# Side-chain preferences of a minibinder against the GRK7 RGS domain

An arginine stands at the edge of a hydrophobic patch on the RGS domain of pig (Sus scrofa) rhodopsin kinase GRK7, offering a partner both a positive charge and a stretch of aliphatic surface. This site is the target of a 94-residue helical minibinder, examined here as a ranked series of variants. All structures and outcomes are computational predictions, and none is measured.

Target sequence: FNSLCEQQPIGRRLFRDFLATVPAYQEAMGFLEEVQSWELAEEGPAKGSTLQALVATCAVAPNPGQPHSFLSPALVTKCQAATTDEERASLVEQAKAEAMAFLQDQPFREFLVSPFYDKFL

Starting binder sequence: MSKEEVIEEFREDMYEFEKLLQAGGGGEKDKELAKEMKRELRKAAKVMSAEDLKELKEDFMDQFIFQTDKRIKRLVKQVVKVFRELIREKERAQ

In the starting model, binder I65 and F66 reach the patch from the loop between helices 3 and 4. Binder helix 1 runs past target E6, P9 and R12, helix 3 meets target R16, Q36 and L40, and helix 4 follows the largely acidic stretch from target E39 to E43. Every substitution is in the binder, and each trial is compared with the baseline, the best design up to that point.

## The central loop and its flanking helices

In trial 1, the F66→H mutant looks like a large step backward in predicted binding. Binder F66 nestles among target F1, C5, R12, F15, M29, L32 and M100, whereas histidine reaches only target F1 and E6. The smaller, more polar ring probably cannot fill this mostly nonpolar pocket or repay the cost of leaving water.

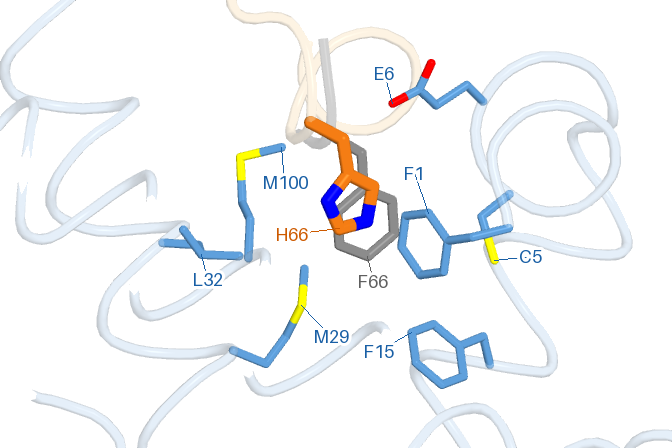
F66→H, with the old side chain in gray, the new one in orange and target residues, including F1, E6, F15 and M100, in blue. Throughout, dashed lines are the polar contacts of just the one model drawn; the description keeps to bonds found in a majority of the models.

Trial 2 sets I65→M against the baseline, and the predicted advantage goes to the baseline. Methionine keeps the isoleucine's contacts with target L32, E33 and Q36 and adds target M29, but binder F66 loses touch with target L32. A longer, more flexible chain may support its aromatic neighbor less well than a compact, branched one.

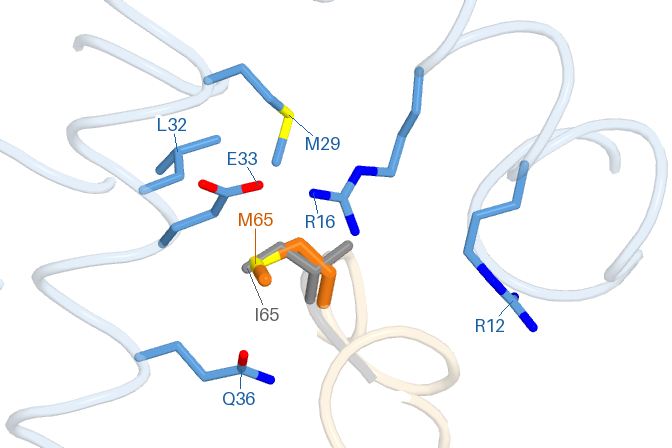
I65→M beside target M29, L32, E33 and Q36.

Checked computationally in trial 3, Q22→K with R84→N looks like a slight upgrade. On helix 1, lysine keeps the glutamine's hydrogen bond to the backbone of target E6 and adds a salt bridge to its carboxylate, although it leaves target Q7 and approaches the like charge of target R12. On helix 4, asparagine gives up the arginine's hydrogen bond to the backbone of target L40 and only grazes target E42. The new salt bridge may help, but neither substitution is tested alone. Both are carried forward.

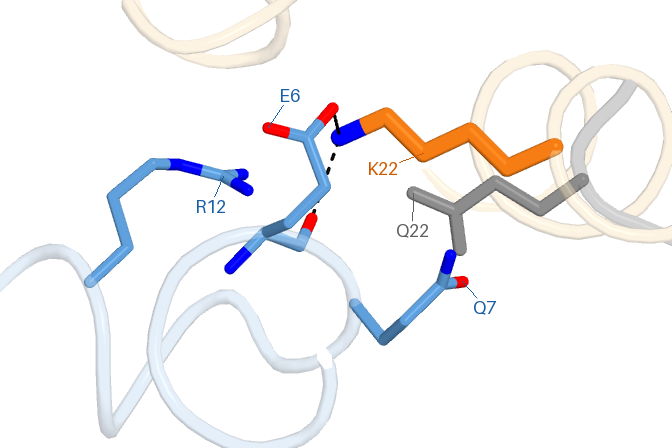
Q22→K beside target E6, Q7 and R12.

In trial 4, there is reason to expect that E18→D makes binding weaker. Binder E18, on helix 1, forms a salt bridge with target R12, which the shorter aspartate scarcely reaches. That arginine pairs instead with binder D62 and loses its hydrogen bond to the backbone of binder Q63. The contacts do not establish which part of this rearrangement, if any, causes the penalty.

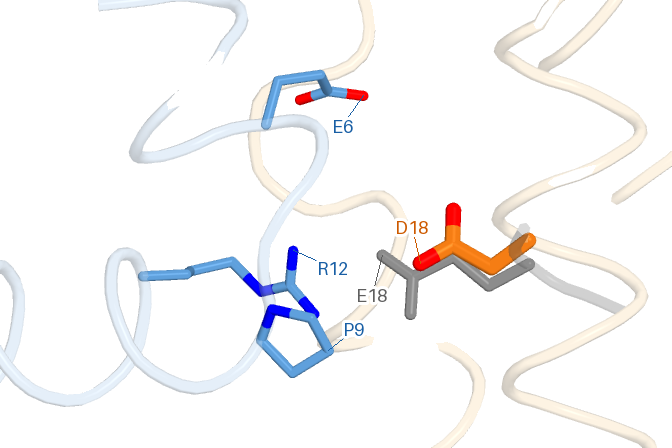
E18→D beside target E6, P9 and R12.

The predicted affinity conferred by K81→R in trial 5 roughly equals that of the baseline. On helix 4, the lysine only brushes target E42, while arginine lies against it and forms a salt bridge. Binder R88 meanwhile loses its own bridge to that glutamate, so one ion pair appears to replace another. The binder keeps K81.

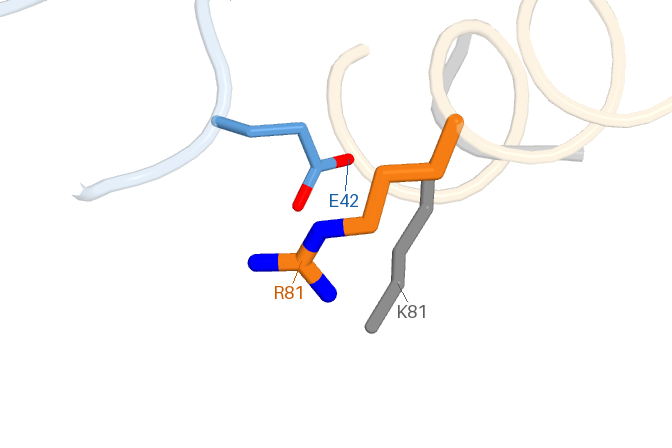
K81→R beside target E42.

## Helix 3 and the adjoining loop

In trial 6, modelled affinity after F64→T and F66→W stands far below that of the baseline. Threonine turns a marginal contact with target Q36 into a hydrogen bond. Tryptophan retains target F1, L32 and M100 but trades target C5, R12, F15 and M29 for E6, L103 and Q104, while binder K22 loses its bonds to target E6. The larger ring may not fit where phenylalanine sits, although the threonine could share responsibility.

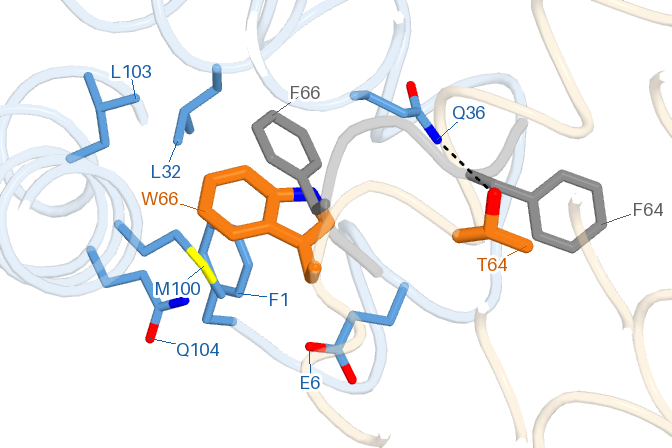
F66→W and F64→T among target F1, L32, Q36, M100 and L103.

The mutant of trial 7, M61→T with I65→Q, looks like a large step backward in computed binding. Threonine, on helix 3, preserves the backbone hydrogen bond to target Q36 and the contact with target L40, but lacks the methionine's packing against Q36. Glutamine touches target M29 and Q36 and hydrogen-bonds to the backbone of target L32, yet neither it nor binder F66 now rests against that leucine. Lost nonpolar contact is a plausible cause, with the share of each substitution unresolved.

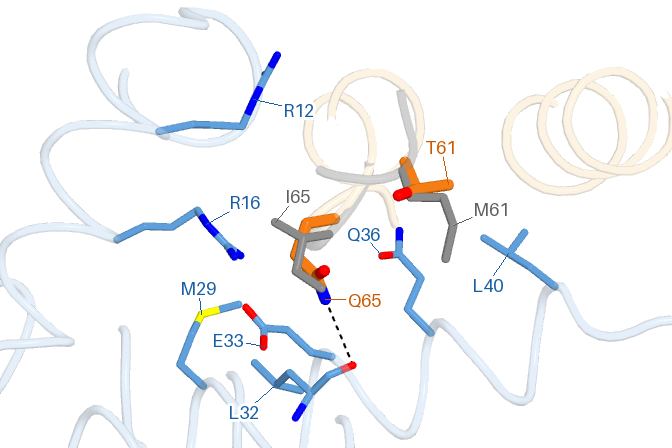
I65→Q and M61→T beside target M29, L32, Q36 and L40.

Trial 8 compares D62→W with the baseline, and predicted binding favors the baseline. The aspartate on helix 3 forms a salt bridge with target R16. Tryptophan spreads over target R12, R16, M29 and E33 without offering a negative charge, and binder F66 loses contact with target M29 and L32. A small acid seems to suit these arginines better than a bulky ring that may crowd the loop.

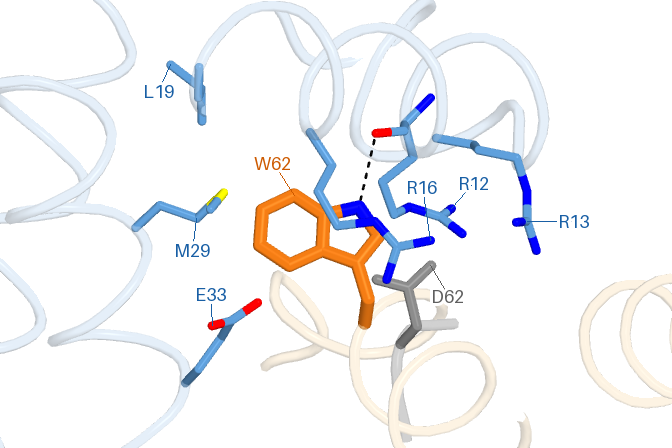
D62→W beside target R12, R16, M29 and E33.

Modelled together in trial 9, M61→H and I65→Q look like a severe downgrade. The variant cannot be placed reliably on the target, so there are no new contacts to interpret. In the baseline, binder M61 and I65 cover target L32, E33, Q36 and L40. Suspicion falls on I65→Q because trial 7 shares it, but neither trial isolates it.

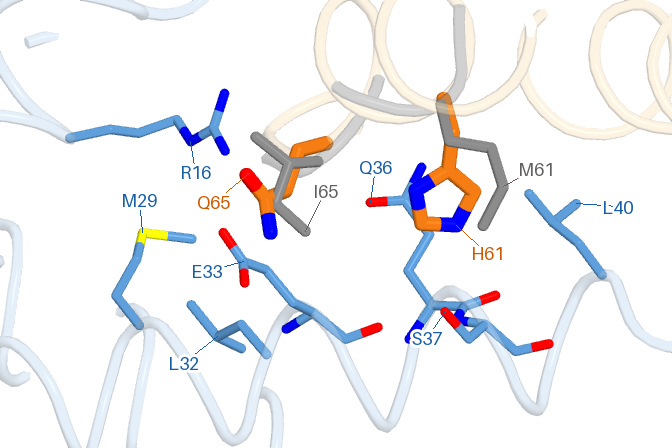
I65→Q and M61→H, shown with target L32, E33, Q36 and L40.

In trial 10, there is reason to expect that Q67→T makes binding slightly stronger. Both loop residues hydrogen-bond to target E6, but with threonine the backbone bonds to E6 in place of target K96, and binder K22 settles against the same glutamate. A shorter polar side chain may fit more easily at this edge of the pocket. The substitution joins the baseline.

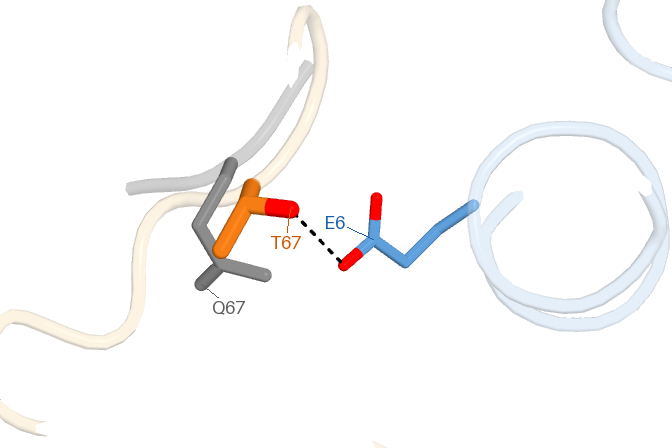
Q67→T beside target E6.

## The charged rim and the loop margins

The predicted affinity conferred by E18→R and R42→K in trial 11 trails that of the baseline by a wide margin. Binder position 42, on helix 2, makes no lasting target contact with either side chain. At binder position 18, arginine meets target E6 and bonds to its backbone, but replaces the salt bridge to target R12 with a nearby like charge. Binder K22 also loses its hydrogen bond to that backbone. Repulsion and competition for E6 are plausible explanations, though the substitutions are not separated.

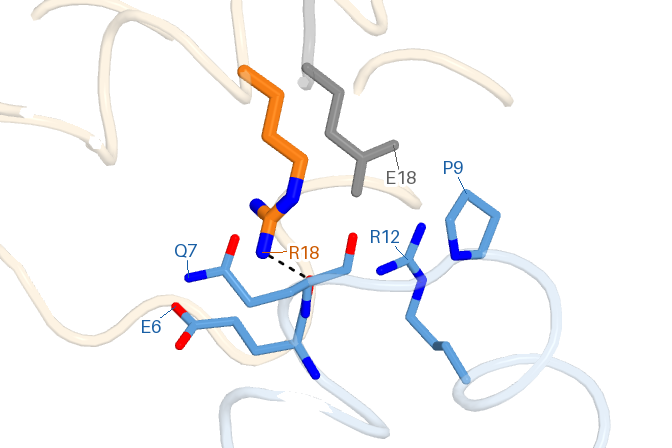
E18→R beside target E6, Q7, P9 and R12.

In trial 12, computed affinity after Q63→H and K73→I stands above that of the baseline. Histidine keeps the backbone hydrogen bond from binder position 63 to target R12. On helix 4, isoleucine exchanges the lysine's salt bridge with target E39 for a packing contact and removes a positive charge near target K96. Binder T67 gains a backbone hydrogen bond to that lysine, and binder K70 pairs with target E93. Relief of repulsion may outweigh the lost bridge, but the gain belongs to the pair, and both are carried forward.

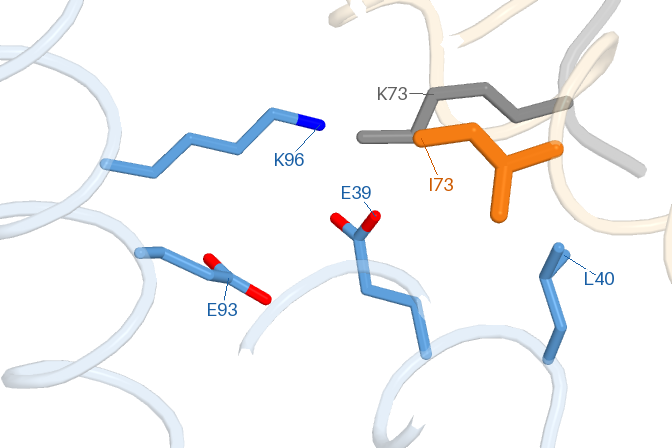
K73→I beside target E39, L40, E93 and K96.

The T67→S mutant of trial 13 looks like a wash in predicted binding. Serine retains the backbone hydrogen bond to target K96 but drops the threonine's bond to target E6. That bond therefore seems to contribute little, and either small hydroxyl residue appears to suit the loop. The binder keeps T67.

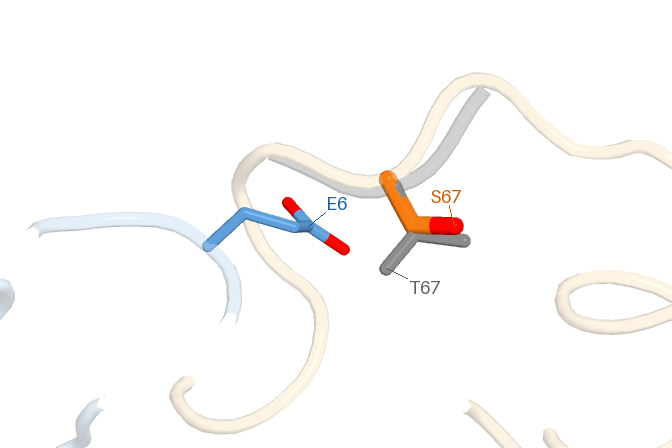
T67→S beside target E6.

Trial 14 sets K81→Y against the baseline, and the prediction is a tie. Tyrosine leans on target E42, as the lysine does in this baseline. Binder N84 gains a hydrogen bond to that glutamate, while binder K77 loses one to the backbone of target A41. Together with trial 5, this suggests a tolerant position, and the lysine stays.

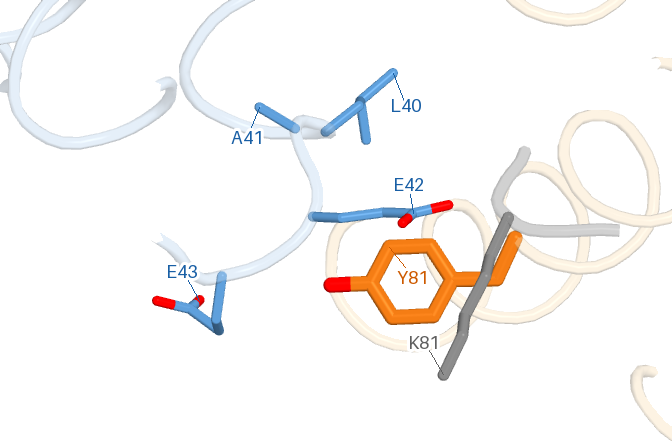
K81→Y beside target L40, A41, E42 and E43.

Checked computationally in trial 15, H63→M with I73→R looks like a downgrade. Methionine preserves the backbone hydrogen bond to target R12. Arginine forms salt bridges with target E39 and E93, but returns a positive charge to the vicinity of target K96, and binder K70 loses its own bridge to E93. As in trial 12, an uncharged residue may be preferable at binder position 73, although position 63 changes on both occasions.

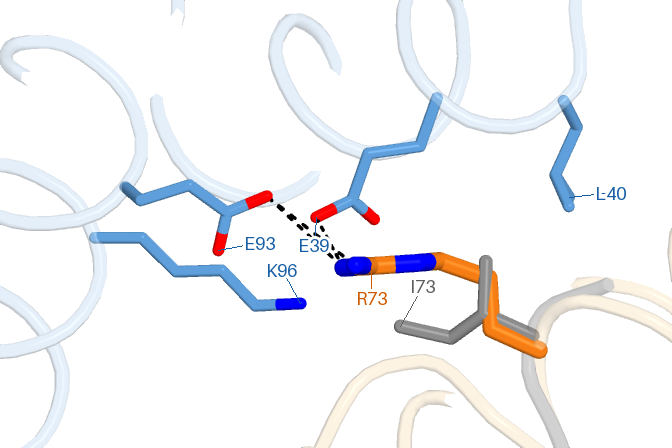
I73→R beside target E39, L40, E93 and K96.

In trial 16, there is reason to expect that D62→Y with I65→M makes binding weaker. Tyrosine lies across target R12, R16 and M29 but forfeits the aspartate's salt bridge to R16. Methionine gains target M29 and loses target Q36. The result agrees with trials 2 and 8, in which a methionine at binder position 65 and an aromatic ring at position 62 are each unfavorable alone.

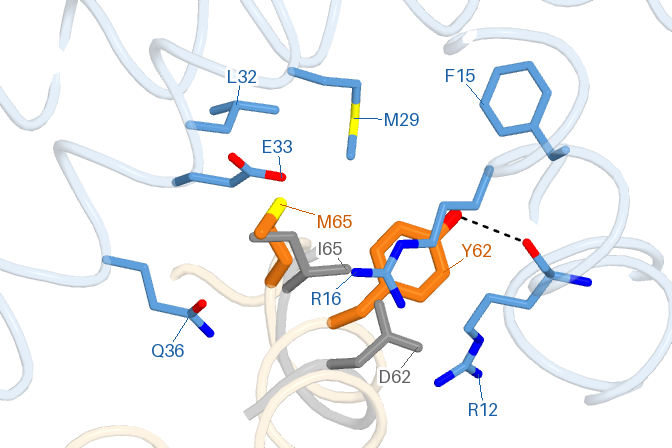
I65→M and D62→Y among target R12, R16, M29, L32 and Q36.

## The contact faces of helices 1 and 3

The predicted affinity conferred by E18→S in trial 17 slightly exceeds that of the baseline. Serine abandons the salt bridge to target R12 and makes no persistent target contact. Binder H63 loses its backbone bond to the same arginine, while binder I65 gains contact with target M29. These changes do not readily explain the gain, but they suggest that a missing bridge alone cannot account for the aspartate result in trial 4. The serine is carried forward.

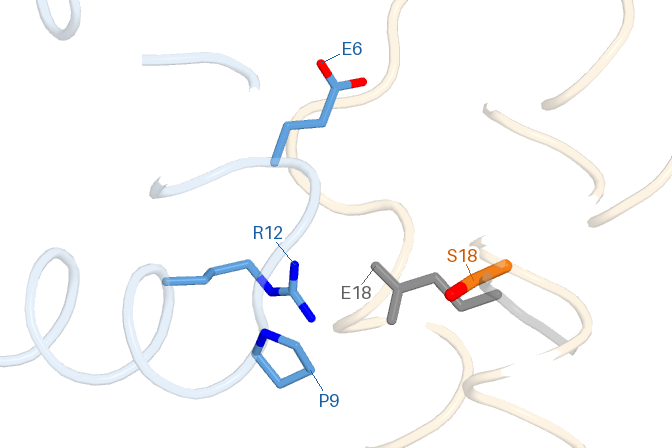
E18→S, shown with target E6, P9 and R12.

In trial 18, modelled affinity after E8→R and K22→M stands about level with that of the baseline. Binder position 8 has no stable target contact before or after. Methionine rests against target E6 and Q7, giving up the lysine's hydrogen bond to the E6 backbone but also removing its charge near target R12. These effects may cancel, and neither substitution is kept.

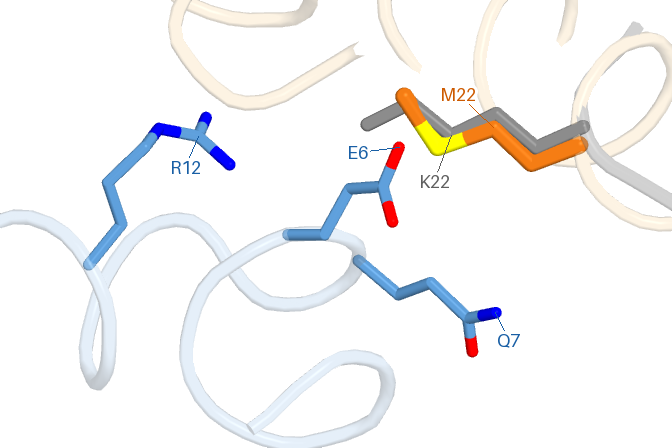
K22→M beside target E6, Q7 and R12.

The mutant of trial 19, E9→D with M61→R, looks essentially unchanged in predicted binding. Neither acid at binder position 9 engages the target consistently. Arginine preserves the methionine's backbone hydrogen bond to target Q36 and its contact with target L40, and replaces packing against Q36 with hydrogen bonds to target Q36 and S37. Its long aliphatic stem may stand in for methionine. The baseline is retained.

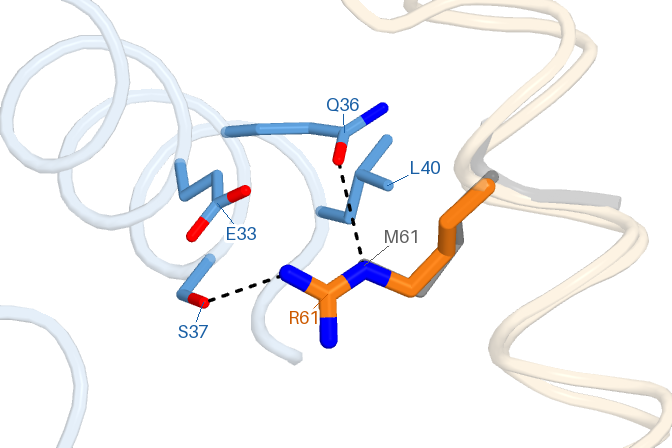
M61→R beside target E33, Q36, S37 and L40.

## The interface as a whole

The best design of the series is that of trial 17, which differs from the start by E18→S, Q22→K, Q63→H, Q67→T, K73→I and R84→N. Its predicted binding is far better than that of the starting design, and its interface is modelled with confidence.

Final binder sequence: MSKEEVIEEFREDMYEFSKLLKAGGGGEKDKELAKEMKRELRKAAKVMSAEDLKELKEDFMDHFIFTTDKRIIRLVKQVVKVFNELIREKERAQ

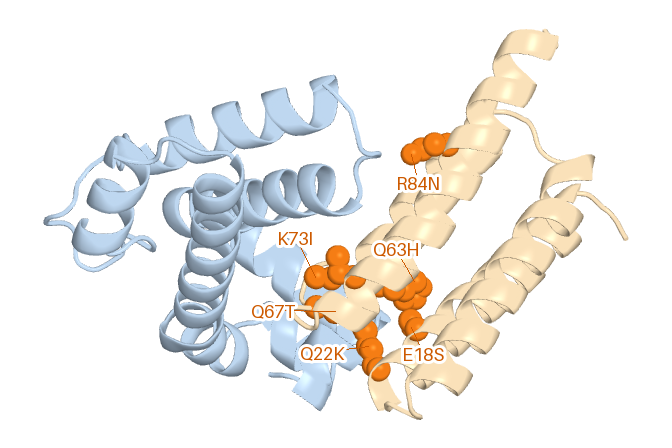
The final complex, with the target in pale blue, the binder in pale orange and the side chains that differ from the start as orange spheres.

The predictions favor an interface built around binder positions 62, 65 and 66. Phenylalanine at 66 suits the pocket lined by target F1, C5, F15, M29, L32 and M100, isoleucine at 65 covers the adjacent helix surface, and aspartate at 62 complements target R12 and R16. Histidine at 66, methionine at 65 and tryptophan at 62 are each disfavored alone. Tryptophan at 66, glutamine at 65 and tyrosine at 62 are disfavored in the pairs that contain them. Nearby, a long side chain at binder position 61, methionine or arginine, appears suitable against target Q36 and L40.

At the rim, the predictions favor a small hydroxyl residue at binder position 67 and serine, narrowly over glutamate, at 18, where aspartate and probably arginine are best avoided. They also favor isoleucine at 73 together with histidine at 63, which keeps the positive charge of a lysine or arginine away from target K96. Binder positions 22 and 81 appear more permissive. Added contacts or salt bridges do not reliably improve predicted binding, and the favored designs preserve the fit of the central loop while adjusting size and charge around it.